Researcher: The target is oligoribonuclease from Pseudomonas: MTRSQRRLPWLDLETTGFTELFDRRVYEHRILEIGAVVTDEHFTVLASTSIVIQQPMVRVLELSDEAVTRMHTNNGLFDEVVKSFTTLKAAEHQLIQFYRQNGVSKKVEPLCGSGIHFDRMFIEAQMPELHDFLYYRNLDISSVKEFLKTVSPSFEPSKRQQHRALPDILESVAEAKTYRALLAPLLEQD

The starting nanobody is: QVQLQESGGGLVQPGSSLRLSCAASGFDFSKYSMHWVRQAPGKGPEWVSIILAKGNLKNYATSVKGRFSISRDNPSKTLYLQMNSLRPEDSAVYYCARSDEDDSGFLLQFQNGGYRGQGTQVTVSS

Backbone model:
């Protein structure tokens, strides 16, 4: 039996509130899209899914500031929200099943992503079953990037932010693979 | 009884403009957000635009952004859609629709006979 059976859960959310962590309005803001990926420990993508959440567009427009509104209009997310029939509760159950079906065990592996503490606030407030499923530790590639910049200030992988959950989390996985490739030769000294 | 009546459709050439109107009655128009939805033959309904009750916030489908403009006149209980730079793919029956305050699943509610008018035909043909 091989030890390459680690299955890491990756997640990104798109919301009406744009990454203001000092603001405790996570209970008022709405989740619009969930992107999820399962990888092995080499960050090879094994499975991926994207779920657009049914939301009241009146409330979405009231909560979204001008920048968020422009972004989600231009990238087509609001078009998809209007068409969606998937409730947040249904999406939560689908996501847990997606992780289980792809070998992610309850409370074992860290939740992976970029700026994942923001996603955790939404998950804890609005998806309590997913919160209970996930392990409390994070693998946050934005922190790894910031650490690497203390060594090489000009290090900046090219990144195209589309502000759609699945494309963005896949870019985070690709970034993590880059960091792993840089570090693995230095640490494999057994 | 909620009543919505669309008008202003017609046959036009590509690049033309049209202005649709929707007359509302049987409810307090000023308290409800309004939508435009279009439906081409043999296709599902496509959301076009929303305007909030006070007229302060608007949004558009990606396919029409920059070409269409939604507006409302609450005193006259009338909703408008100004359509510029019309294309053949804009050809459809256009409906105005009222949503509840919670418009979750609005497009599904529309398909199931929600609060909407009988529609006005827009045909863009070269």
């Amino acid at each position: 039996m091989t030890r390459s059976q680690r299955r890491l859960p990756w997640l990104d959310l798109e919301t009406t509130g744009f990454t203001e962590l000092f603001d405790r309005r996570v209970y008022e803001h709405r989740i619009l899209e969930i992107g999820a990926v399962v990888t092995d420990e080499h960050f090879t993508v094994l499975a991926s899914t994207s779920i657009v959440i049914q939301q009241p567009m009146v409330r979405v427009l009231e909560l979204s500031d001008e920048a968020v509104t422009r972004m989600h209009t231009n990238n087509g997310l609001f078009d998809e929200v209007v068409k969606s029939f998937t409730t947040l509760k249904a999406a939560e159950h689908q996501l847990i099943q997606f992780y289980r079906q792809n070998g992610v065990s309850k409370k074992v592996e860290p939740l992976c992503g970029s700026g994942i503490h923001f996603d955790r606030m939404f998950i804890e407030a609005q998806m309590p079953e997913l919160h209970d499923f996930l392990y409390y530790r994070n693998l946050d590639i934005s922190s790894v990037k910031e650490f690497l910049k203390t060594v090489s200030p000009s290090f900046e992988p090219s990144k195209r932010q589309q502000h759609r959950a699945l494309p963005d989390i896949l870019e985070s996985v690709a970034e993590a693979k880059t960091y792993r490739a840089l570090l693995a030769p230095l640490l494999e000294q057994d | 009884q909620v009543q919505l009546q669309e008008s202003g459709g017609g046959l036009v050439q590509p690049g033309s403009s049209l202005r649709l109107s929707c007359a509302a009655s049987g409810f307090d128009f000023s308290k409800y957000s309004m939508h435009w939805v279009r439906q081409a033959p043999g296709k599902g309904p496509e959301w076009v635009s929303i305007i909030l009750a006070k007229g302060n916030l608007k949004n558009y489908a990606t396919s029409v952004k920059g070409r269409f403009s939604i507006s409302r006149d609450n005193p006259s209980k009338t909703l408008y859609l100004q359509m510029n730079s019309l294309r053949p793919e804009d050809s459809a029956v256009y409906y105005c629709a009222r949503s509840d305050e919670d418009d979750s699943g609005f497009l599904l509610q529309f398909q199931n006979g929600g609060y909407r008018g009988q529609g006005t035909q827009v045909t863009v043909s070269s």

Modeller: Every structure and every effect on binding here is computed, not measured.

Researcher: Numbering each chain sequentially, the first trial gives the binder Leu57Lys + Glu101Pro + Ser104Ala. Is the predicted effect on affinity positive, negative, or null?

Modeller: Positive, so this becomes the parent, the design that further substitutions build on. In CDR2, Leu57 rests against target Leu61, whereas Lys57 hydrogen-bonds to the backbone of target Leu61 and Ser64. In CDR3, Ala104 adds target Gln55 to serine's contacts with Gln54 and Pro56, and Pro101 brushes the target where glutamate has no steady contact. Binder Asp102 gains a salt bridge to target Arg59, while binder Asp103 loses some contacts. No single substitution can take the credit.

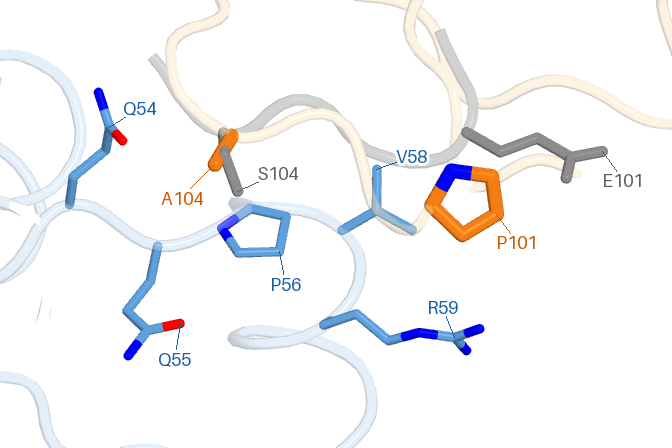
Binder Ser104Ala + Glu101Pro, with old side chains gray, new ones orange, and target Gln54, Gln55, Pro56, Val58 and Arg59 blue. Each close-up shows one of several predicted models, with close polar atoms joined by dashes; the description keeps to bonds found in a majority of the models.

Researcher: Would Lys57Leu + Gly113Ala be a step backward for this binder?

Modeller: Yes, predicted binding worsens, and the parent stays. Leucine cannot donate lysine's hydrogen bonds to the target backbone, and it only grazes target Leu61 and Glu62. Binder position 113 has no steady contact either way, so the lost bonds are the likelier cause.

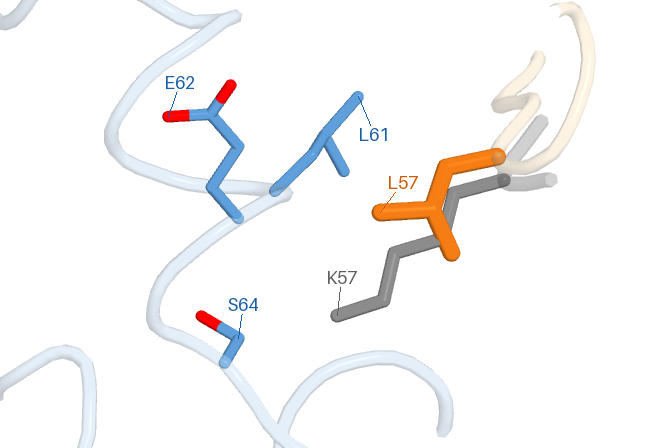
Binder Lys57Leu beside target Leu61, Glu62 and Ser64.

Researcher: What does Lys57Gln + Asn59Phe + Asp102Arg do to the modelled strength of the complex?

Modeller: Weakens it greatly. The variant has no reliable placement, so I can only reason from the parent. There, binder Asp102 pairs with target Arg30 and Arg59, which would probably repel an arginine. Phenylalanine cannot make binder Asn59's hydrogen bond to target Thr73, and glutamine may not reproduce the lysine's bonds.

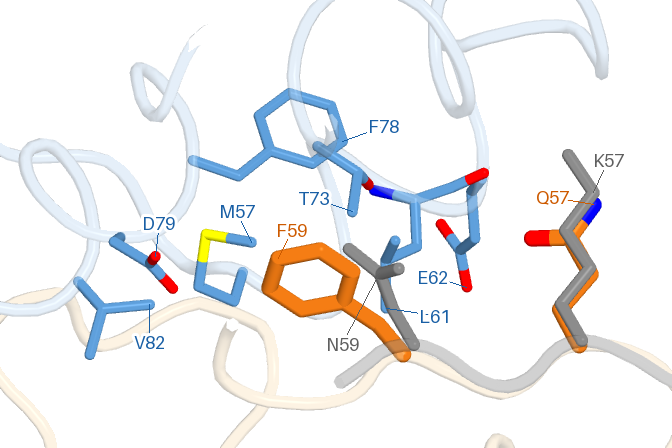
Binder Asn59Phe + Lys57Gln among target residues including Leu61, Glu62, Thr73 and Phe78.

Researcher: Is predicted binding better after Ser33Trp + Pro101Asp + Leu107Glu, or not?

Modeller: Not. It's far worse, and how the binder sits is uncertain. In the parent, binder Leu107 lies against target Val82 and Lys83, a largely nonpolar contact that glutamate may suit poorly. Binder Ser33, in CDR1, and Pro101 both skim target Val58, where bulk or charge could be unwelcome.

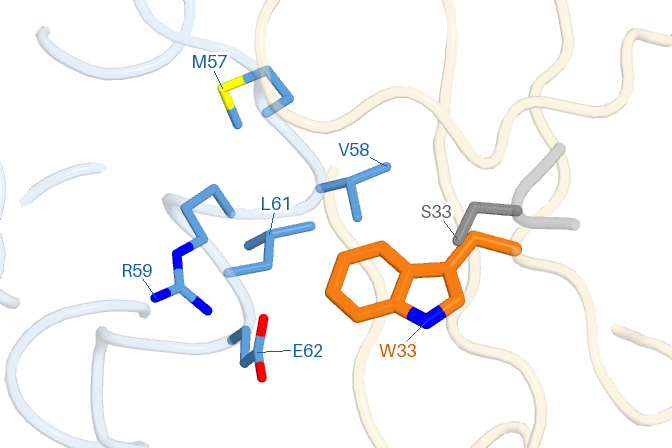
Binder Ser33Trp with target Met57, Val58, Arg59, Leu61 and Glu62.

Researcher: Is the computed effect of Asp102Thr + Gly105Asp on affinity positive, negative, or null?

Modeller: Strongly negative. Binder Thr102 gives up the salt bridges to target Arg30 and Arg59 and just brushes Pro56. Binder Asp105 hydrogen-bonds to target Gln54, which glycine hardly reaches, but an acid here apparently cannot replace one beside the arginines.

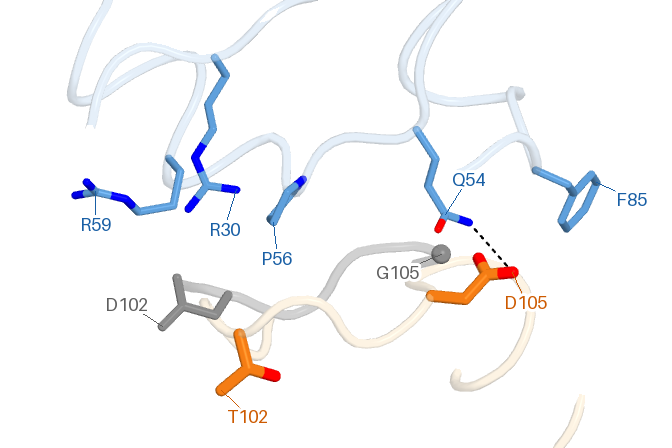
Binder Asp102Thr + Gly105Asp with target Arg30, Gln54, Pro56, Arg59 and Phe85.

Researcher: Would Ser33Thr + Asp103Gly set the binder back?

Modeller: Yes, predicted binding worsens sharply, with no dependable arrangement of the complex. The parent's contacts don't explain it: binder Ser33 and Asp103 only graze target Val58 and Pro56, respectively. Glycine might loosen CDR3, but that is conjecture.

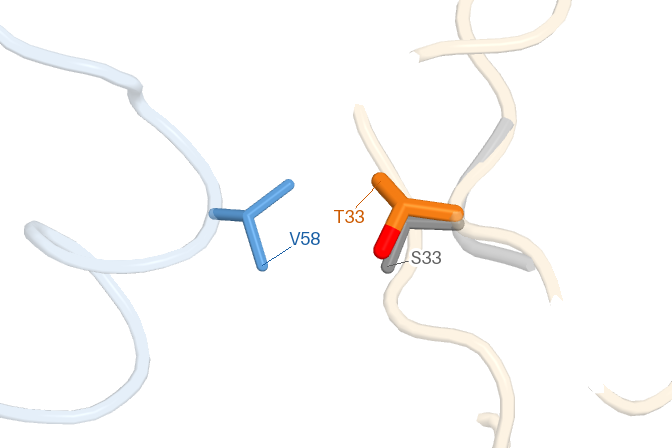
Binder Ser33Thr beside target Val58.

Researcher: What does Pro101Glu + Ala104Pro do to the predicted strength of the complex?

Modeller: Weakens it. Binder Glu101 meets target Val58 and Arg59 more closely than proline does and forms a salt bridge with the arginine, while binder Lys57 adds a bond to the backbone of target Glu62. However, the new glutamate sits near that same Glu62's negative charge, and binder Pro104 keeps target Gln54 but loses Gln55 and Pro56. Either cost could outweigh the gains.

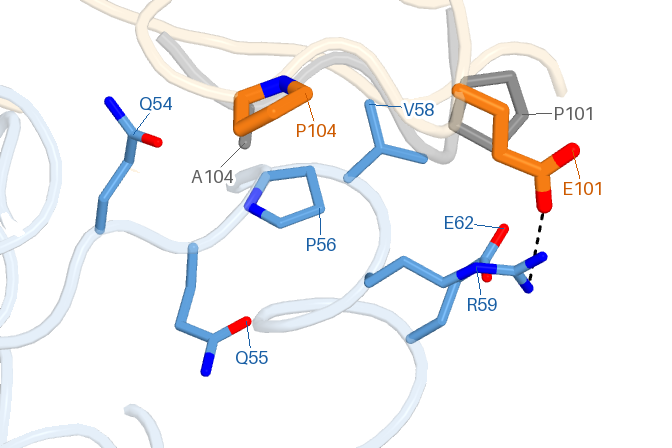
Binder Ala104Pro + Pro101Glu with target Gln54, Gln55, Pro56, Val58, Arg59 and Glu62.

Researcher: Is binding expected to be better after Asn59Glu + Ser99Gly + Leu108Phe, or not?

Modeller: Not. It's much worse, though the contacts hardly show why. Binder Glu59 keeps asparagine's contact with target Leu61 and its hydrogen bond to Thr73, and adds packing against target Thr69 and Thr73. Binder Phe108 meets target Phe85 as leucine does, and binder Gly99 loses only a faint touch on target Val58.

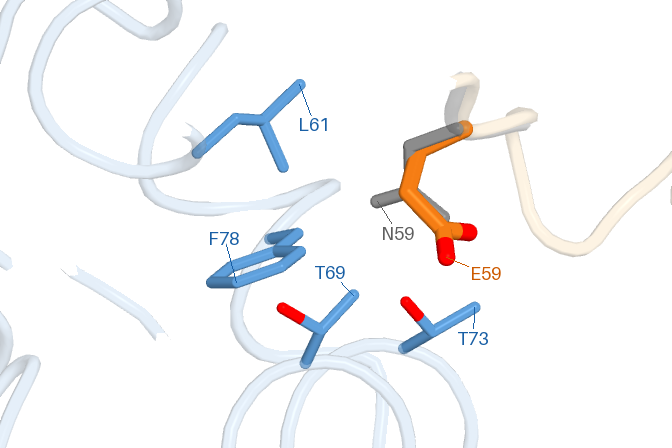
Binder Asn59Glu with target Leu61, Thr69, Thr73 and Phe78.

Researcher: For Lys54Ser + Gln109Thr, is the modelled effect on affinity positive, negative, or null?

Modeller: Positive, and both pass into the new parent. Neither binder position, 54 in CDR2 or 109 in CDR3, holds a steady target contact before or after, so direct contacts leave the gain unexplained.

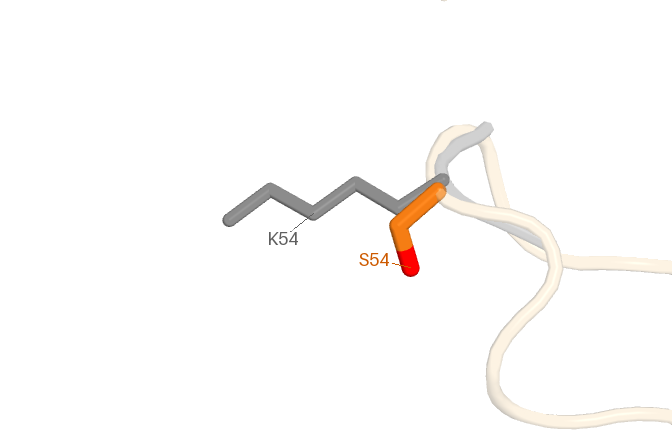
Binder Lys54Ser, with no target residue near enough to draw.

Researcher: Would Asp102Met + Ala104Arg be a step backward?

Modeller: Yes, a large one in predicted binding. Neither new side chain keeps hold of the target. Neutral methionine forfeits the salt bridge to target Arg59, and arginine may be too large for alanine's place against target Gln54, Gln55 and Pro56.

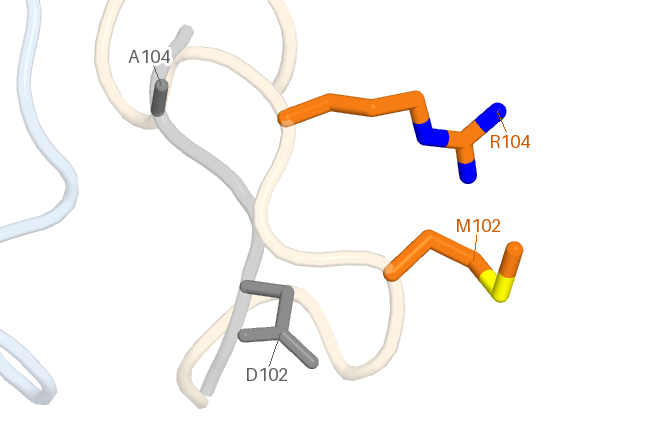
Binder Ala104Arg + Asp102Met, with the old binder overlaid on the new pose and no target residue near enough to draw.

Researcher: What does Ile50Gln + Pro101Asn + Asp102Lys do to the computed strength of the complex?

Modeller: Weakens it severely, leaving no trustworthy structure. In the parent's CDR2, Ile50 sits on target Met57, Val58 and Leu61, a hydrophobic helical patch that probably disfavors polar glutamine. Lysine reverses the charge facing target Arg59, and asparagine removes proline's restraint on the loop. Any of these could contribute.

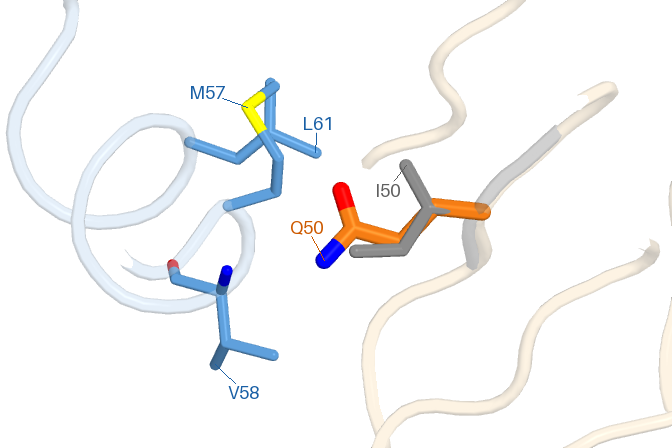
Binder Ile50Gln, overlaid on the parent's pose, with target Met57, Val58 and Leu61.

Researcher: Is modelled binding better after Leu52Phe + Asp102Gly + Asp103Ala, or not?

Modeller: Not. It's far worse, and the binder cannot be placed with confidence. Glycine removes the acid that pairs with target Arg59, and phenylalanine may crowd the spot where binder Leu52 meets target Val58 and Leu61. Binder Asp103 has only a light touch on target Pro56 to lose.

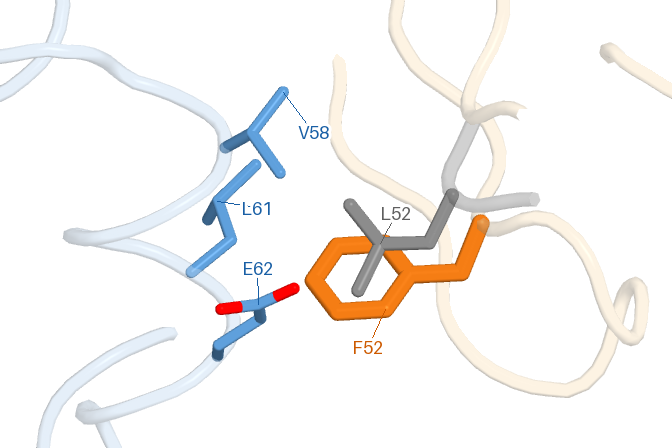
Binder Leu52Phe with target Val58, Leu61 and Glu62.

Researcher: Is the predicted effect of Ile50Leu + Gly105Gln on affinity positive, negative, or null?

Modeller: Positive, making this the parent. Binder Leu50 covers target Met57, Val58 and Leu61 as isoleucine does, while binder Gln105 grazes target Phe85 as well as Gln54. Binder Lys57 gains packing against target Leu61 and a bond to the backbone of Glu62, although binder Asn59 loses its bond to target Thr73. A differently branched hydrophobe may let CDR2 settle better, but the trial doesn't separate the substitutions.

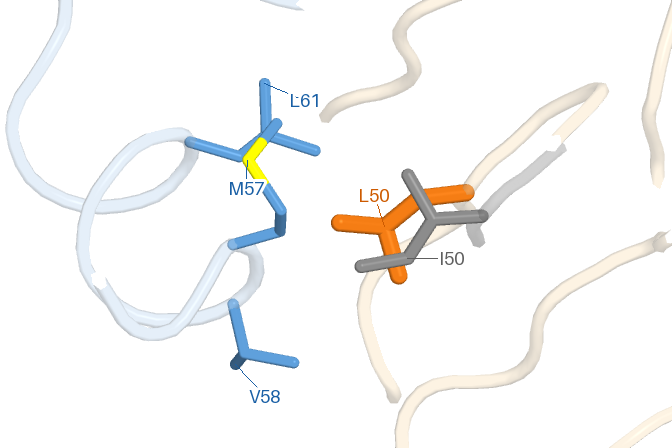
Binder Ile50Leu with target Met57, Val58 and Leu61.

Researcher: Would Lys57Leu + Phe106Ile be a step backward from there?

Modeller: Yes, predicted binding falls steeply. Binder Leu57 still lies against target Leu61, but the bonds to the target backbone at Leu61, Glu62 and Ser64 disappear. Binder Ile106 loses phenylalanine's slight touch on target Val82, and binder Leu52, Pro101 and Ala104 shed some packing. Hydrogen bonds gained by binder Asn59 and Gln105 evidently don't compensate. Both trials restoring Leu57 fare worse, which suggests the lysine matters, though neither isolates it.

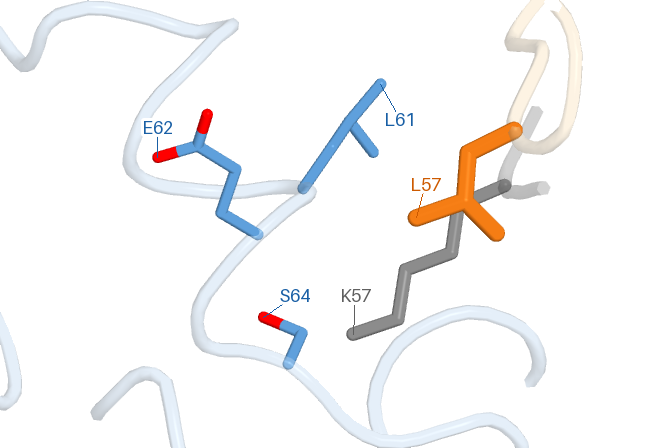
Binder Lys57Leu with target Leu61, Glu62 and Ser64.

Researcher: What does Asp102Glu + Leu107Gly do to the expected strength of the complex?

Modeller: Weakens it greatly. Binder Glu102 keeps the salt bridge to target Arg59 and also reaches Arg30, but binder Gly107 has no side chain to lay against target Val82 and Lys83. Binder Lys57 and Thr62 also lose bonds to the backbone of target Glu62 and Thr73, respectively. The missing leucine is the likelier cause, though the longer acid may contribute.

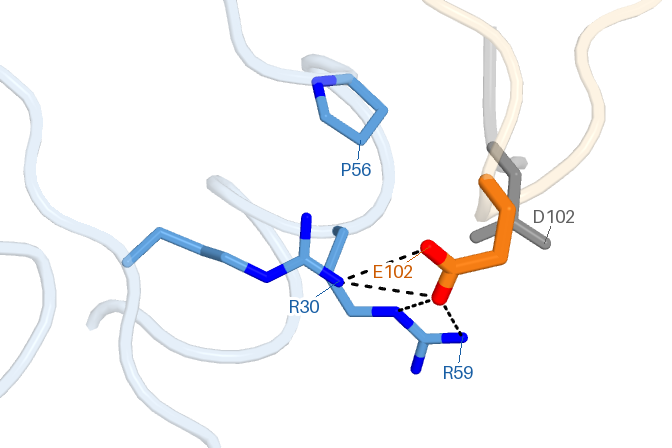
Binder Asp102Glu with target Arg30, Pro56 and Arg59.

Researcher: Which design comes out best overall?

Modeller: The one carrying Ile50Leu + Lys54Ser + Leu57Lys + Glu101Pro + Ser104Ala + Gly105Gln + Gln109Thr. It has a confidently modelled interface and is predicted to bind far better than the start: QVQLQESGGGLVQPGSSLRLSCAASGFDFSKYSMHWVRQAPGKGPEWVSLILASGNKKNYATSVKGRFSISRDNPSKTLYLQMNSLRPEDSAVYYCARSDPDDAQFLLTFQNGGYRGQGTQVTVSS

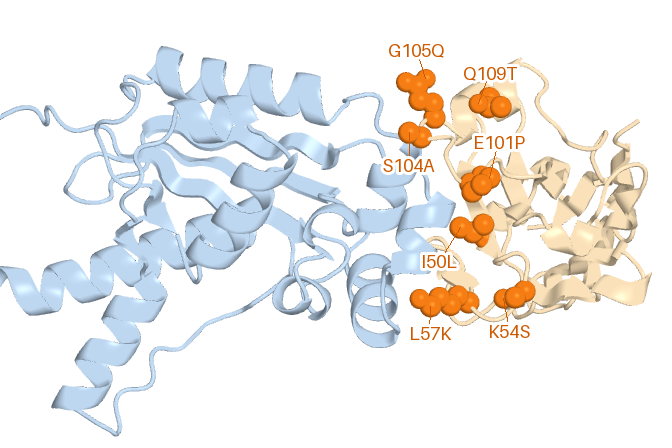
The final complex, with the target pale blue, the binder pale orange and side chains that differ from the start as orange spheres.

Researcher: So what does this target want from a binder?

Modeller: The predictions favor aliphatic side chains on its hydrophobic patches. Binder Leu50 and Leu52 cover the area around target Val58 and Leu61, while binder Trp47 and Leu107 meet target Val82, and binder Leu108 meets target Phe85. Around these, they favor a lysine at binder position 57 to bond with the target backbone, an aspartate at 102 facing target Arg59, and compact residues at binder positions 101 and 104, here proline and alanine. The binder's framework Thr62 bonds to target Thr73 and Asp79, though, like Trp47, it is never varied.

The predictions go against designs that remove or reverse the charge at binder position 102, replace Lys57 or Leu107, put a polar residue at 50, or add bulk at 33, 52 or 104. Extra contacts alone do not ensure a better result. Because the substitutions always come in groups, each preference remains an inference.